The target is the isopropylmalate isomerase large subunit from Lentisphaera, possibly a single domain of it.

Target: MTINFNGKAMSFDSALSIAELLAYVEVDSQRMGIALCLNLEVLPKETWDNTLLSDQDRIDLVVAAPGG

Starting antibody, heavy then light variable chain, each numbered sequentially from its own first residue: VH: QVQLQQSGPEVVKPGASVKMSCKASGYDFTMHPMHWVRQKPGQGLDWIGYILPLIGRTDYDEKFKGKATLTSDTSTSTAYMELSSLRSEDTAVYYCARQGGRFDYGYSFDYWGQGTLVTVSS VL: DIVMTQSPDSLAVSLGERVTMNCKSSQSLLYSFLQKNALAWYQQKPGQSPKLLIYWESTRASGVPDRFSGSGSGTDFTLTISSVQAEDVAVYYCQQSSGPPTFGGGTKLEIK

In silico complex, binder last:
Amino acid sequence: MTINFNGKAMSFDSALSIAELLAYVEVDSQRMGIALCLNLEVLPKETWDNTLLSDQDRIDLVVAAPGG
Amino acid sequence: QVQLQQSGPEVVKPGASVKMSCKASGYDFTMHPMHWVRQKPGQGLDWIGYILPLIGRTDYDEKFKGKATLTSDTSTSTAYMELSSLRSEDTAVYYCARQGGRFDYGYSFDYWGQGTLVTVSS
Amino acid sequence: DIVMTQSPDSLAVSLGERVTMNCKSSQSLLYSFLQKNALAWYQQKPGQSPKLLIYWESTRASGVPDRFSGSGSGTDFTLTISSVQAEDVAVYYCQQSSGPPTFGGGTKLEIK
Repeated sequence: MTINFNGKAMSFDSALSIAELLAYVEVDSQRMGIALCLNLEVLPKETWDNTLLSDQDRIDLVVAAPGG
Repeated sequence: QVQLQQSGPEVVKPGASVKMSCKASGYDFTMHPMHWVRQKPGQGLDWIGYILPLIGRTDYDEKFKGKATLTSDTSTSTAYMELSSLRSEDTAVYYCARQGGRFDYGYSFDYWGQGTLVTVSS
Repeated sequence: DIVMTQSPDSLAVSLGERVTMNCKSSQSLLYSFLQKNALAWYQQKPGQSPKLLIYWESTRASGVPDRFSGSGSGTDFTLTISSVQAEDVAVYYCQQSSGPPTFGGGTKLEIK
């Protein structure tokens, strides 16, 4: 499976959830200041554990600097 | 050509509020957090907070909670900061600054507005 | 809060000299996924807004001359200007973004 993550190709041997992708890139999925688009649509945070990535999915992740 | 154009200088009395703007152009406004930074005369830089326009998320440094309010209007690609209950020690230049990339610039601020001078005098 | 301590507060050098200025963080700035420190350097010339010079400790921002370089070991970081030009008169700030962004107090560079 190959996805486009923030404009870069990433390959995995098996399907991942959105939450698992975030763990792989060491982004805390529960932190504040994080937003994600799956195929150009904002994906609500509560769905990340149960949304599986498909081949050629486009993921745009935005993480603000940690807030106070 | 990324540009951040800030509103003009403000002179106000103690106790007043001011709302300043930062108009962005040349990039996707929703995909970059906008940060605000204060610089008092002759002093260094203090981070105030950010807004992430894509989802309307804000966060603030503790000392600015209740003082600063960050908003944005995605239809005009404009970020706003309102400062309330101004005192003489709030006299400073206030910058907006774009966060570079999505997070792949180390959360650094790659483009800055020209600054808005706020002068609080009695 | 992560405290950023810069030294010296100011320095004056002759044109063409090599300049080193330091920044120390109170804790690690490492982003382990990329194996990079979340440390940036900014240049602020008199009367101007800050300009990004270096991010991820050692990566030059677009359009920044080769004479500027960043380095670090642990929590100690260094900005180096290999041959100072007249246009480099500015205050230089380091910034961390591993936690809520904080800046060092600045190092003022002058030409003697």

Every structure and every binding outcome described here is computed; nothing has been measured.

## Trial 1: heavy position 102

The change is R to F at position 102 of the heavy chain, in CDR-H3. The variant ranks far worse, and the template stays as it is. In the template, heavy R102 lies against target N6 and V62, forms a salt bridge with target D60, and shares a backbone-to-backbone hydrogen bond with target V63. With F102 the model can no longer place the complex confidently. Phenylalanine has no charge to offer D60, but the contacts cannot say whether that loss or the bulky ring matters more.

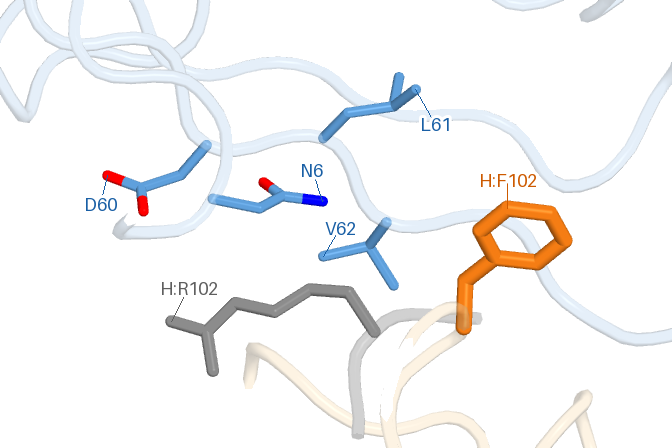
Heavy R to F at position 102, laid onto the template's pose, with target residues N6, D60, L61 and V62. Here and below, any dashes link polar atoms that lie close in one sampled model; some don't hold up in repeat predictions, and the text doesn't count them.

## Trial 2: heavy position 57

The change is R to T at position 57 of the heavy chain, in CDR-H2. The variant is more likely to bind, by the model, and becomes the new template. Heavy R57 rests on target G33; the shorter T57 rests on neighboring M32 instead, while heavy L52 picks up a contact with G33. A plausible reason is that arginine's positive charge finds no partner here, so a small neutral side chain gives up little.

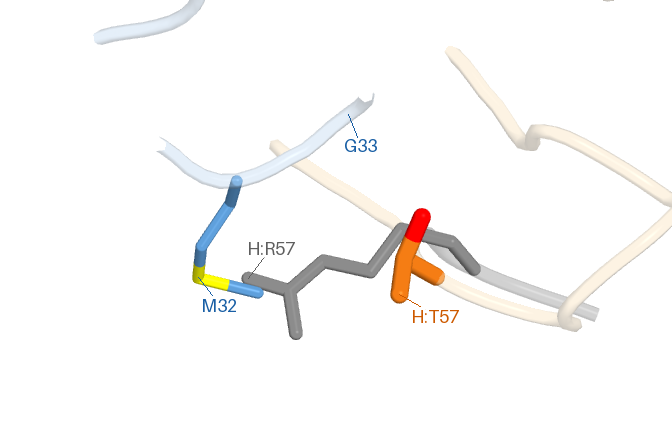
Heavy R to T at position 57, with target residues M32 and G33.

## Trial 3: heavy positions 55 and 102

Two heavy-chain changes are made together: I to F at position 55 in CDR-H2, and R to L at position 102 in CDR-H3. The pair ranks far worse, so the template is kept. Before the change, I55 sits against target A35 and R102 against target V62. Afterward, neither new side chain has a confidently modelled place. Phenylalanine is larger than isoleucine and leucine lacks arginine's charge, but with both changed at once, neither can be singled out.

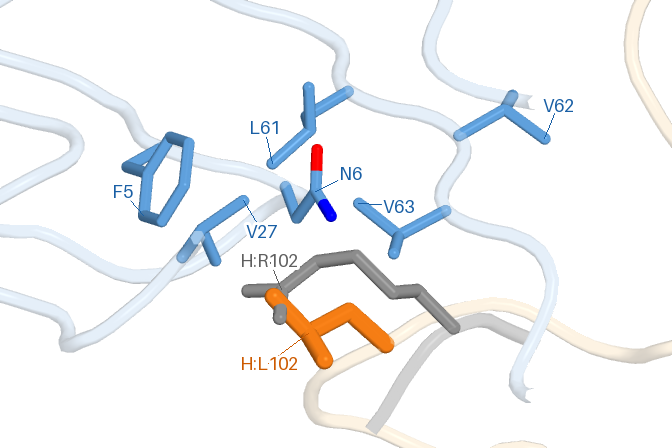
Heavy R to L at position 102, with target residues F5, N6, V27, L61, V62 and V63.

## Trial 4: light positions 100 and 101

Two neighbors in CDR-L3 of the light chain change: P to F at position 100 and P to Y at position 101. The modelled interaction gets weaker, and the template is unchanged. Light F100 swaps target G67 for A65 while keeping G68. Light Y101 keeps A65 and adds a side-chain hydrogen bond to the backbone of A64. Elsewhere, heavy M31 loses V62, heavy D59 loses G67, and heavy Q99 loses its hydrogen bond to the backbone of A65. Perhaps the two larger aromatic side chains disturb the heavy chain's fit, costing more than they add locally.

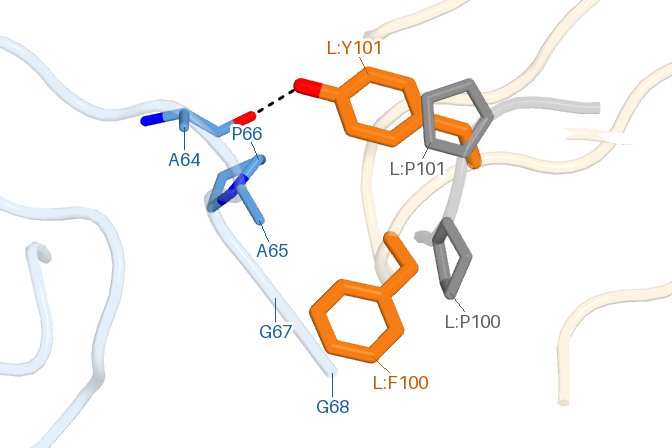
Light P to F at position 100 and P to Y at position 101, with target residues A64, A65, P66, G67 and G68.

## Trial 5: light positions 33 and 100

The light chain takes two changes: F to H at position 33 in CDR-L1, and P to V at position 100 in CDR-L3. The variant is far less likely to bind, by the model, and is not carried forward. In the template, F33 covers target Y24, V25 and E26, while P100 touches target G67 and G68. Neither replacement is placed with confidence. Histidine is more polar than phenylalanine, which may suit the Y24 and V25 surface less well, though the simultaneous change at position 100 leaves the cause open.

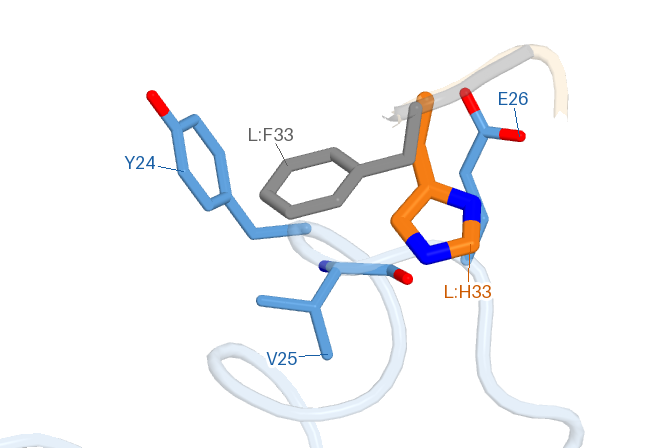
Light F to H at position 33, laid onto the template's pose, with target residues Y24, V25 and E26.

## Trial 6: light position 31

The single change is Y to V at position 31 of the light chain, in CDR-L1. It ranks worse, and the template stands. The Y31 side chain hydrogen-bonds to the backbone of target V25; V31 has no steady contact with the target. Since valine's side chain cannot hydrogen-bond, the lost bond is the likely reason. Some heavy-chain contacts also shift: L52 leaves target G33 and T57 leaves M32, while L54 gains C37 and D59 gains M32.

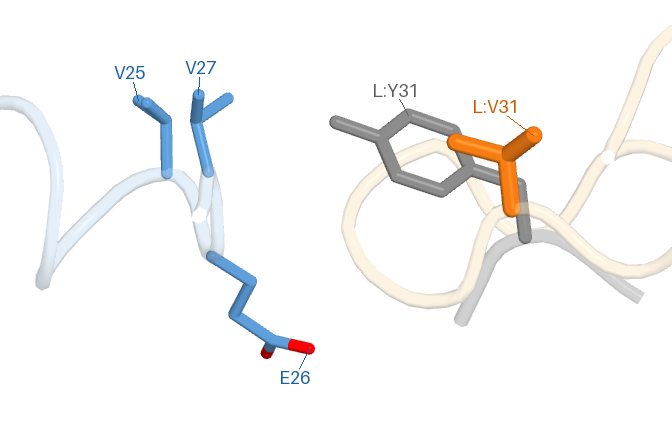
Light Y to V at position 31, with target residues V25, E26 and V27.

## Trial 7: heavy position 33

The change is P to N at position 33 of the heavy chain, in CDR-H1. The variant ranks far worse, leaving the template in place. Heavy P33 sits against target V62 and A64, two nonpolar residues. With N33, the model finds no pose it trusts. The likely problem is polarity: asparagine brings an amide to a nonpolar patch that offers its side chain no obvious partner.

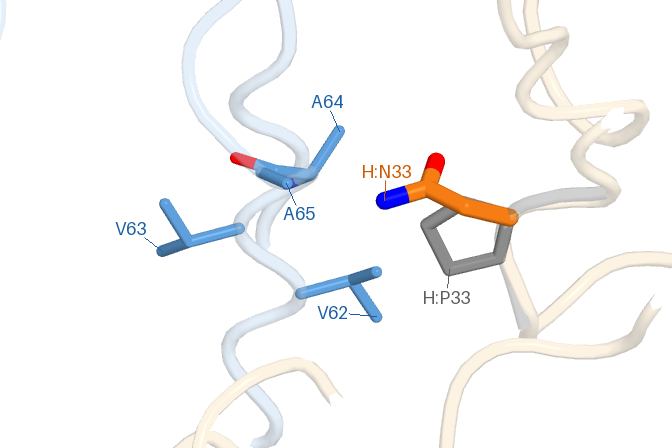
Heavy P to N at position 33, laid onto the template's pose, with target residues V62, V63, A64 and A65.

## Trial 8: heavy position 59 and light position 98

One change falls on each chain: D to N at heavy position 59 in CDR-H2, and S to P at light position 98 in CDR-L3. Together they make the modelled interaction weaker, and neither is kept. Locally this is surprising. Heavy N59 holds on to target G67, adds a side-chain hydrogen bond to its backbone, and reaches M32. Light position 98 only grazes target P66 before and after. Elsewhere, heavy Y50 and L52 lose G33 and heavy T57 loses M32, while heavy M31, L54 and F103 gain D60, C37 and V27. The contacts do not clearly explain the result.

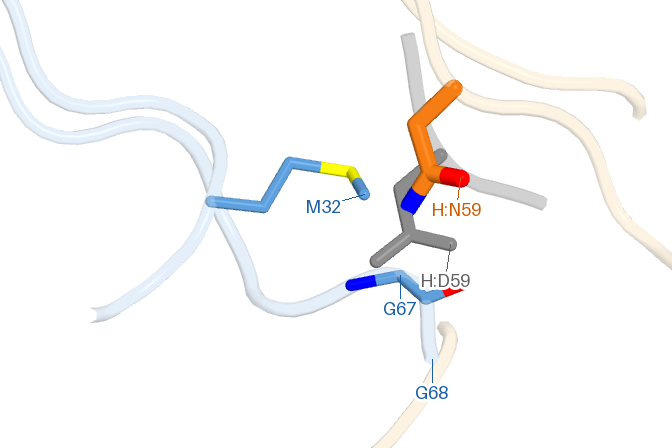
Heavy D to N at position 59, with target residues M32, G67 and G68.

## Trial 9: heavy positions 31 and 57

Two heavy-chain changes arrive together: M to F at position 31 in CDR-H1, and T to N at position 57 in CDR-H2. By the model, the variant is less likely to bind, so the template remains. F31 keeps target V62 and adds C37 and D60, a broader contact than M31 had. N57, however, gives up T57's contact with target M32 and only brushes I34. That loss may contribute, asparagine being the more polar side chain, but the two effects cannot be separated.

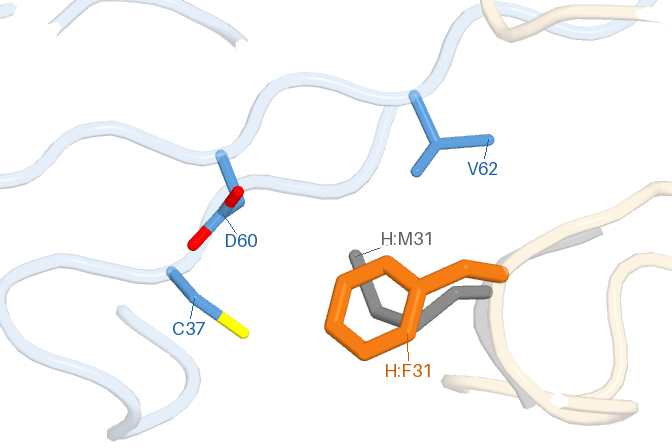
Heavy M to F at position 31, with target residues C37, D60 and V62.

## Trial 10: heavy position 102 and light position 101

The changes are R to M at heavy position 102 in CDR-H3, and P to I at light position 101 in CDR-L3. The pair ranks better and becomes the new template. Heavy R102 lies on target V62; M102 lies on V63. Light I101 keeps the proline's contact with target A65. Heavy F103 gains V25, while light S32 loses its hydrogen bond to E26. An uncharged, flexible methionine plausibly suits a valine surface better than arginine does, though the isoleucine may share the credit.

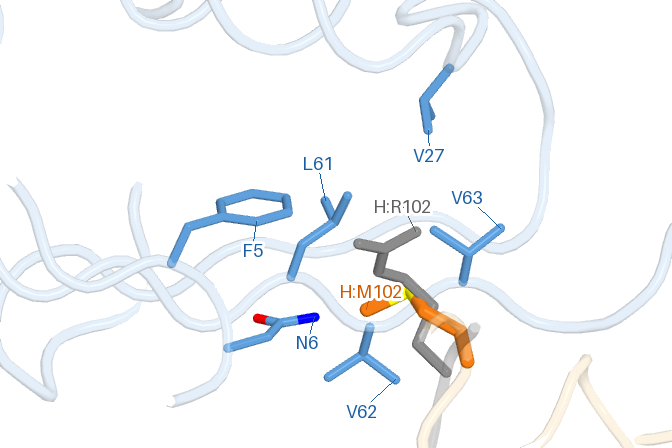
Heavy R to M at position 102, with target residues F5, N6, V27, L61, V62 and V63.

## Trial 11: heavy position 52

The change is L to K at position 52 of the heavy chain, in CDR-H2. This variant is far less likely to bind, by the model, and the template is retained. L52 rests on target G33 and V62. K52 leaves the model without a confident placement. The probable reason is charge: lysine puts a positive group where leucine had made a purely nonpolar contact.

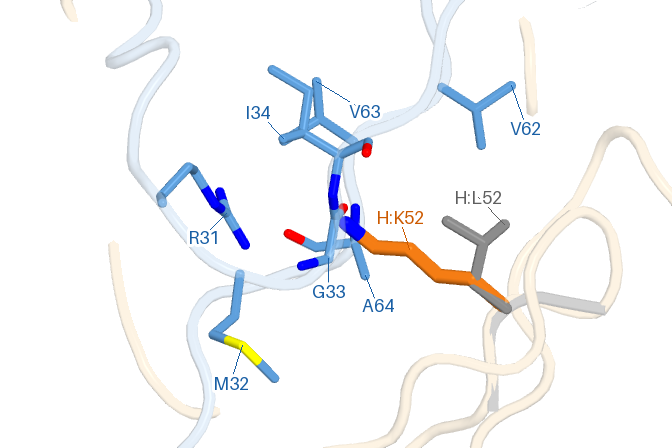
Heavy L to K at position 52, laid onto the template's pose, with target residues R31, M32, G33, I34, V62, V63 and A64.

## Trial 12: heavy position 58 and light position 98

Two larger aromatic residues go in: T to Y at heavy position 58 in CDR-H2, and S to W at light position 98 in CDR-L3. The variant ranks far worse and is dropped. Heavy T58 only grazes target M32, and Y58 has no steady contact at all. Light S98 grazes P66; W98 merely grazes G67. Meanwhile heavy L52 loses G33, D59 loses G67 and M102 loses V63, against gains by M31 at D60 and F103 at N6. The added bulk seems to buy almost no contact of its own, whichever change does the harm.

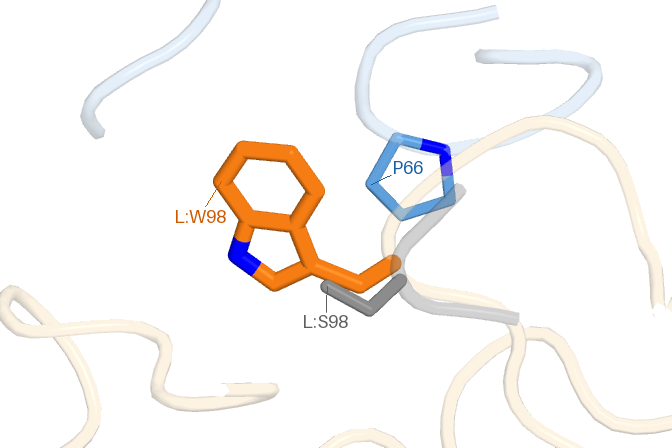
Light S to W at position 98, with target residue P66.

## Trial 13: heavy positions 56 and 57

Adjacent CDR-H2 residues of the heavy chain both become acidic: G to D at position 56 and T to E at position 57. The modelled interaction gets stronger, and both changes enter the template. Position 56 has no steady target contact before or after. T57 by now only skims target G33, whereas E57 lies on M32 and its side chain hydrogen-bonds to the backbone of G33. Heavy Y50 gains a hydrogen bond to that backbone too. Glutamate's longer, polar side chain is the likelier source of the gain, but D56 is not ruled out.

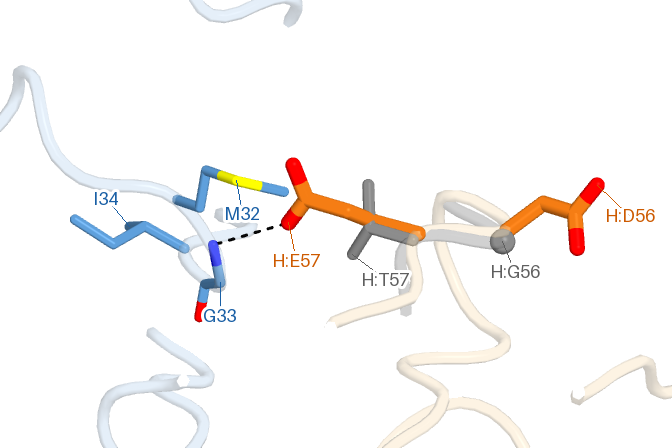
Heavy G to D at position 56 and T to E at position 57, with target residues M32, G33 and I34.

## Trial 14: heavy position 50

The change is Y to F at position 50 of the heavy chain, in CDR-H2. The variant ranks about level with the template, which is kept. F50 still covers target G33 and A64 but, lacking a hydroxyl, loses the side-chain hydrogen bond to the backbone of G33. Elsewhere, heavy E57 forms a salt bridge with target K45, heavy D104 forms one with K8, and L52 gains I34, while D59 loses M32. These gains may offset the lost bond.

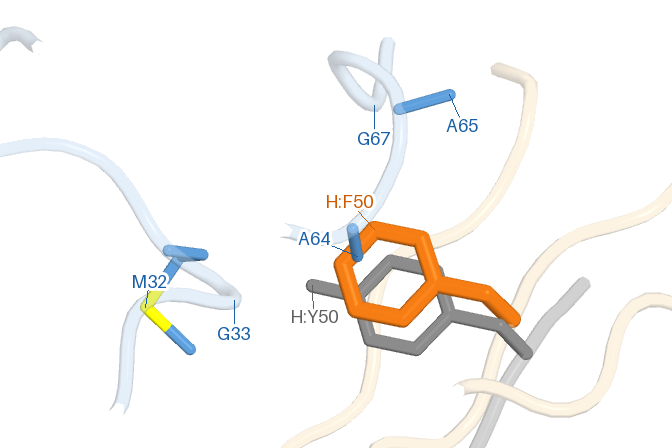
Heavy Y to F at position 50, with target residues M32, G33, A64, A65 and G67.

## Trial 15: heavy positions 50 and 102

Two heavy-chain changes are combined: Y to W at position 50 in CDR-H2, and M to L at position 102 in CDR-H3. The variant is more likely to bind, by the model, and replaces the template. W50 keeps target G33 and A64, adds M32, and trades the hydrogen bond to G33's backbone for one to A65's. L102 keeps V63 but drops V27. The E57–K45 and D104–K8 salt bridges appear here as well, and heavy Y107 gains P66. Tryptophan's larger aromatic surface probably helps, though leucine's share is unknown.

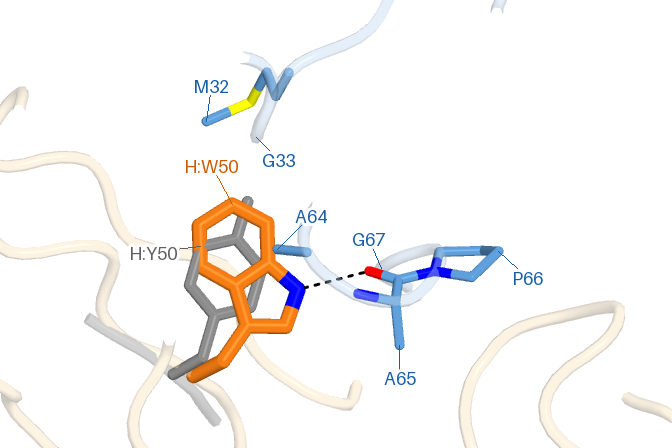
Heavy Y to W at position 50, with target residues M32, G33, A64, A65, P66 and G67.

## The final design

The template after this trial is the best design overall, and it ranks far better than the start. It carries W50, D56, E57 and L102 in the heavy chain and I101 in the light chain.

Final antibody, heavy then light: VH: QVQLQQSGPEVVKPGASVKMSCKASGYDFTMHPMHWVRQKPGQGLDWIGWILPLIDETDYDEKFKGKATLTSDTSTSTAYMELSSLRSEDTAVYYCARQGGLFDYGYSFDYWGQGTLVTVSS VL: DIVMTQSPDSLAVSLGERVTMNCKSSQSLLYSFLQKNALAWYQQKPGQSPKLLIYWESTRASGVPDRFSGSGSGTDFTLTISSVQAEDVAVYYCQQSSGPITFGGGTKLEIK

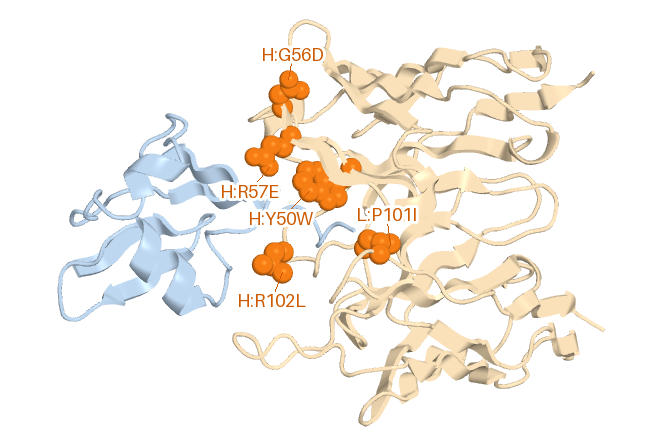
The whole final complex, with the target pale blue, the binder pale orange, and the side chains that differ from the start shown as orange spheres.

## What this target wants from a binder

The predictions favor a nonpolar heavy-chain center against target V62, V63 and A64. Keep P33 and L52: asparagine at the first and lysine at the second each cost the confident pose. At heavy 102, methionine and leucine both appear in improved designs, each alongside another change, while phenylalanine fails alone. Leucine also fails beside F55, so context matters, and the arginine's charge is not essential.

At heavy 50, an aromatic side chain suits G33 and A64. Phenylalanine matches tyrosine, and tryptophan looks best, with some doubt because L102 came with it. Heavy 57 favors glutamate, which can reach both the backbone of G33 and the positive charge of K45; arginine ranks below threonine there.

On the light chain, keep Y31 for its hydrogen bond to V25's backbone. F33 is probably worth keeping over Y24, V25 and E26, though it was tested only in a pair. Light 101 accepts isoleucine against A65. Be wary of large aromatics at light 98, 100 and 101 and at heavy 58, where paired changes ranked worse, and remember that a new local contact did not always bring a better prediction.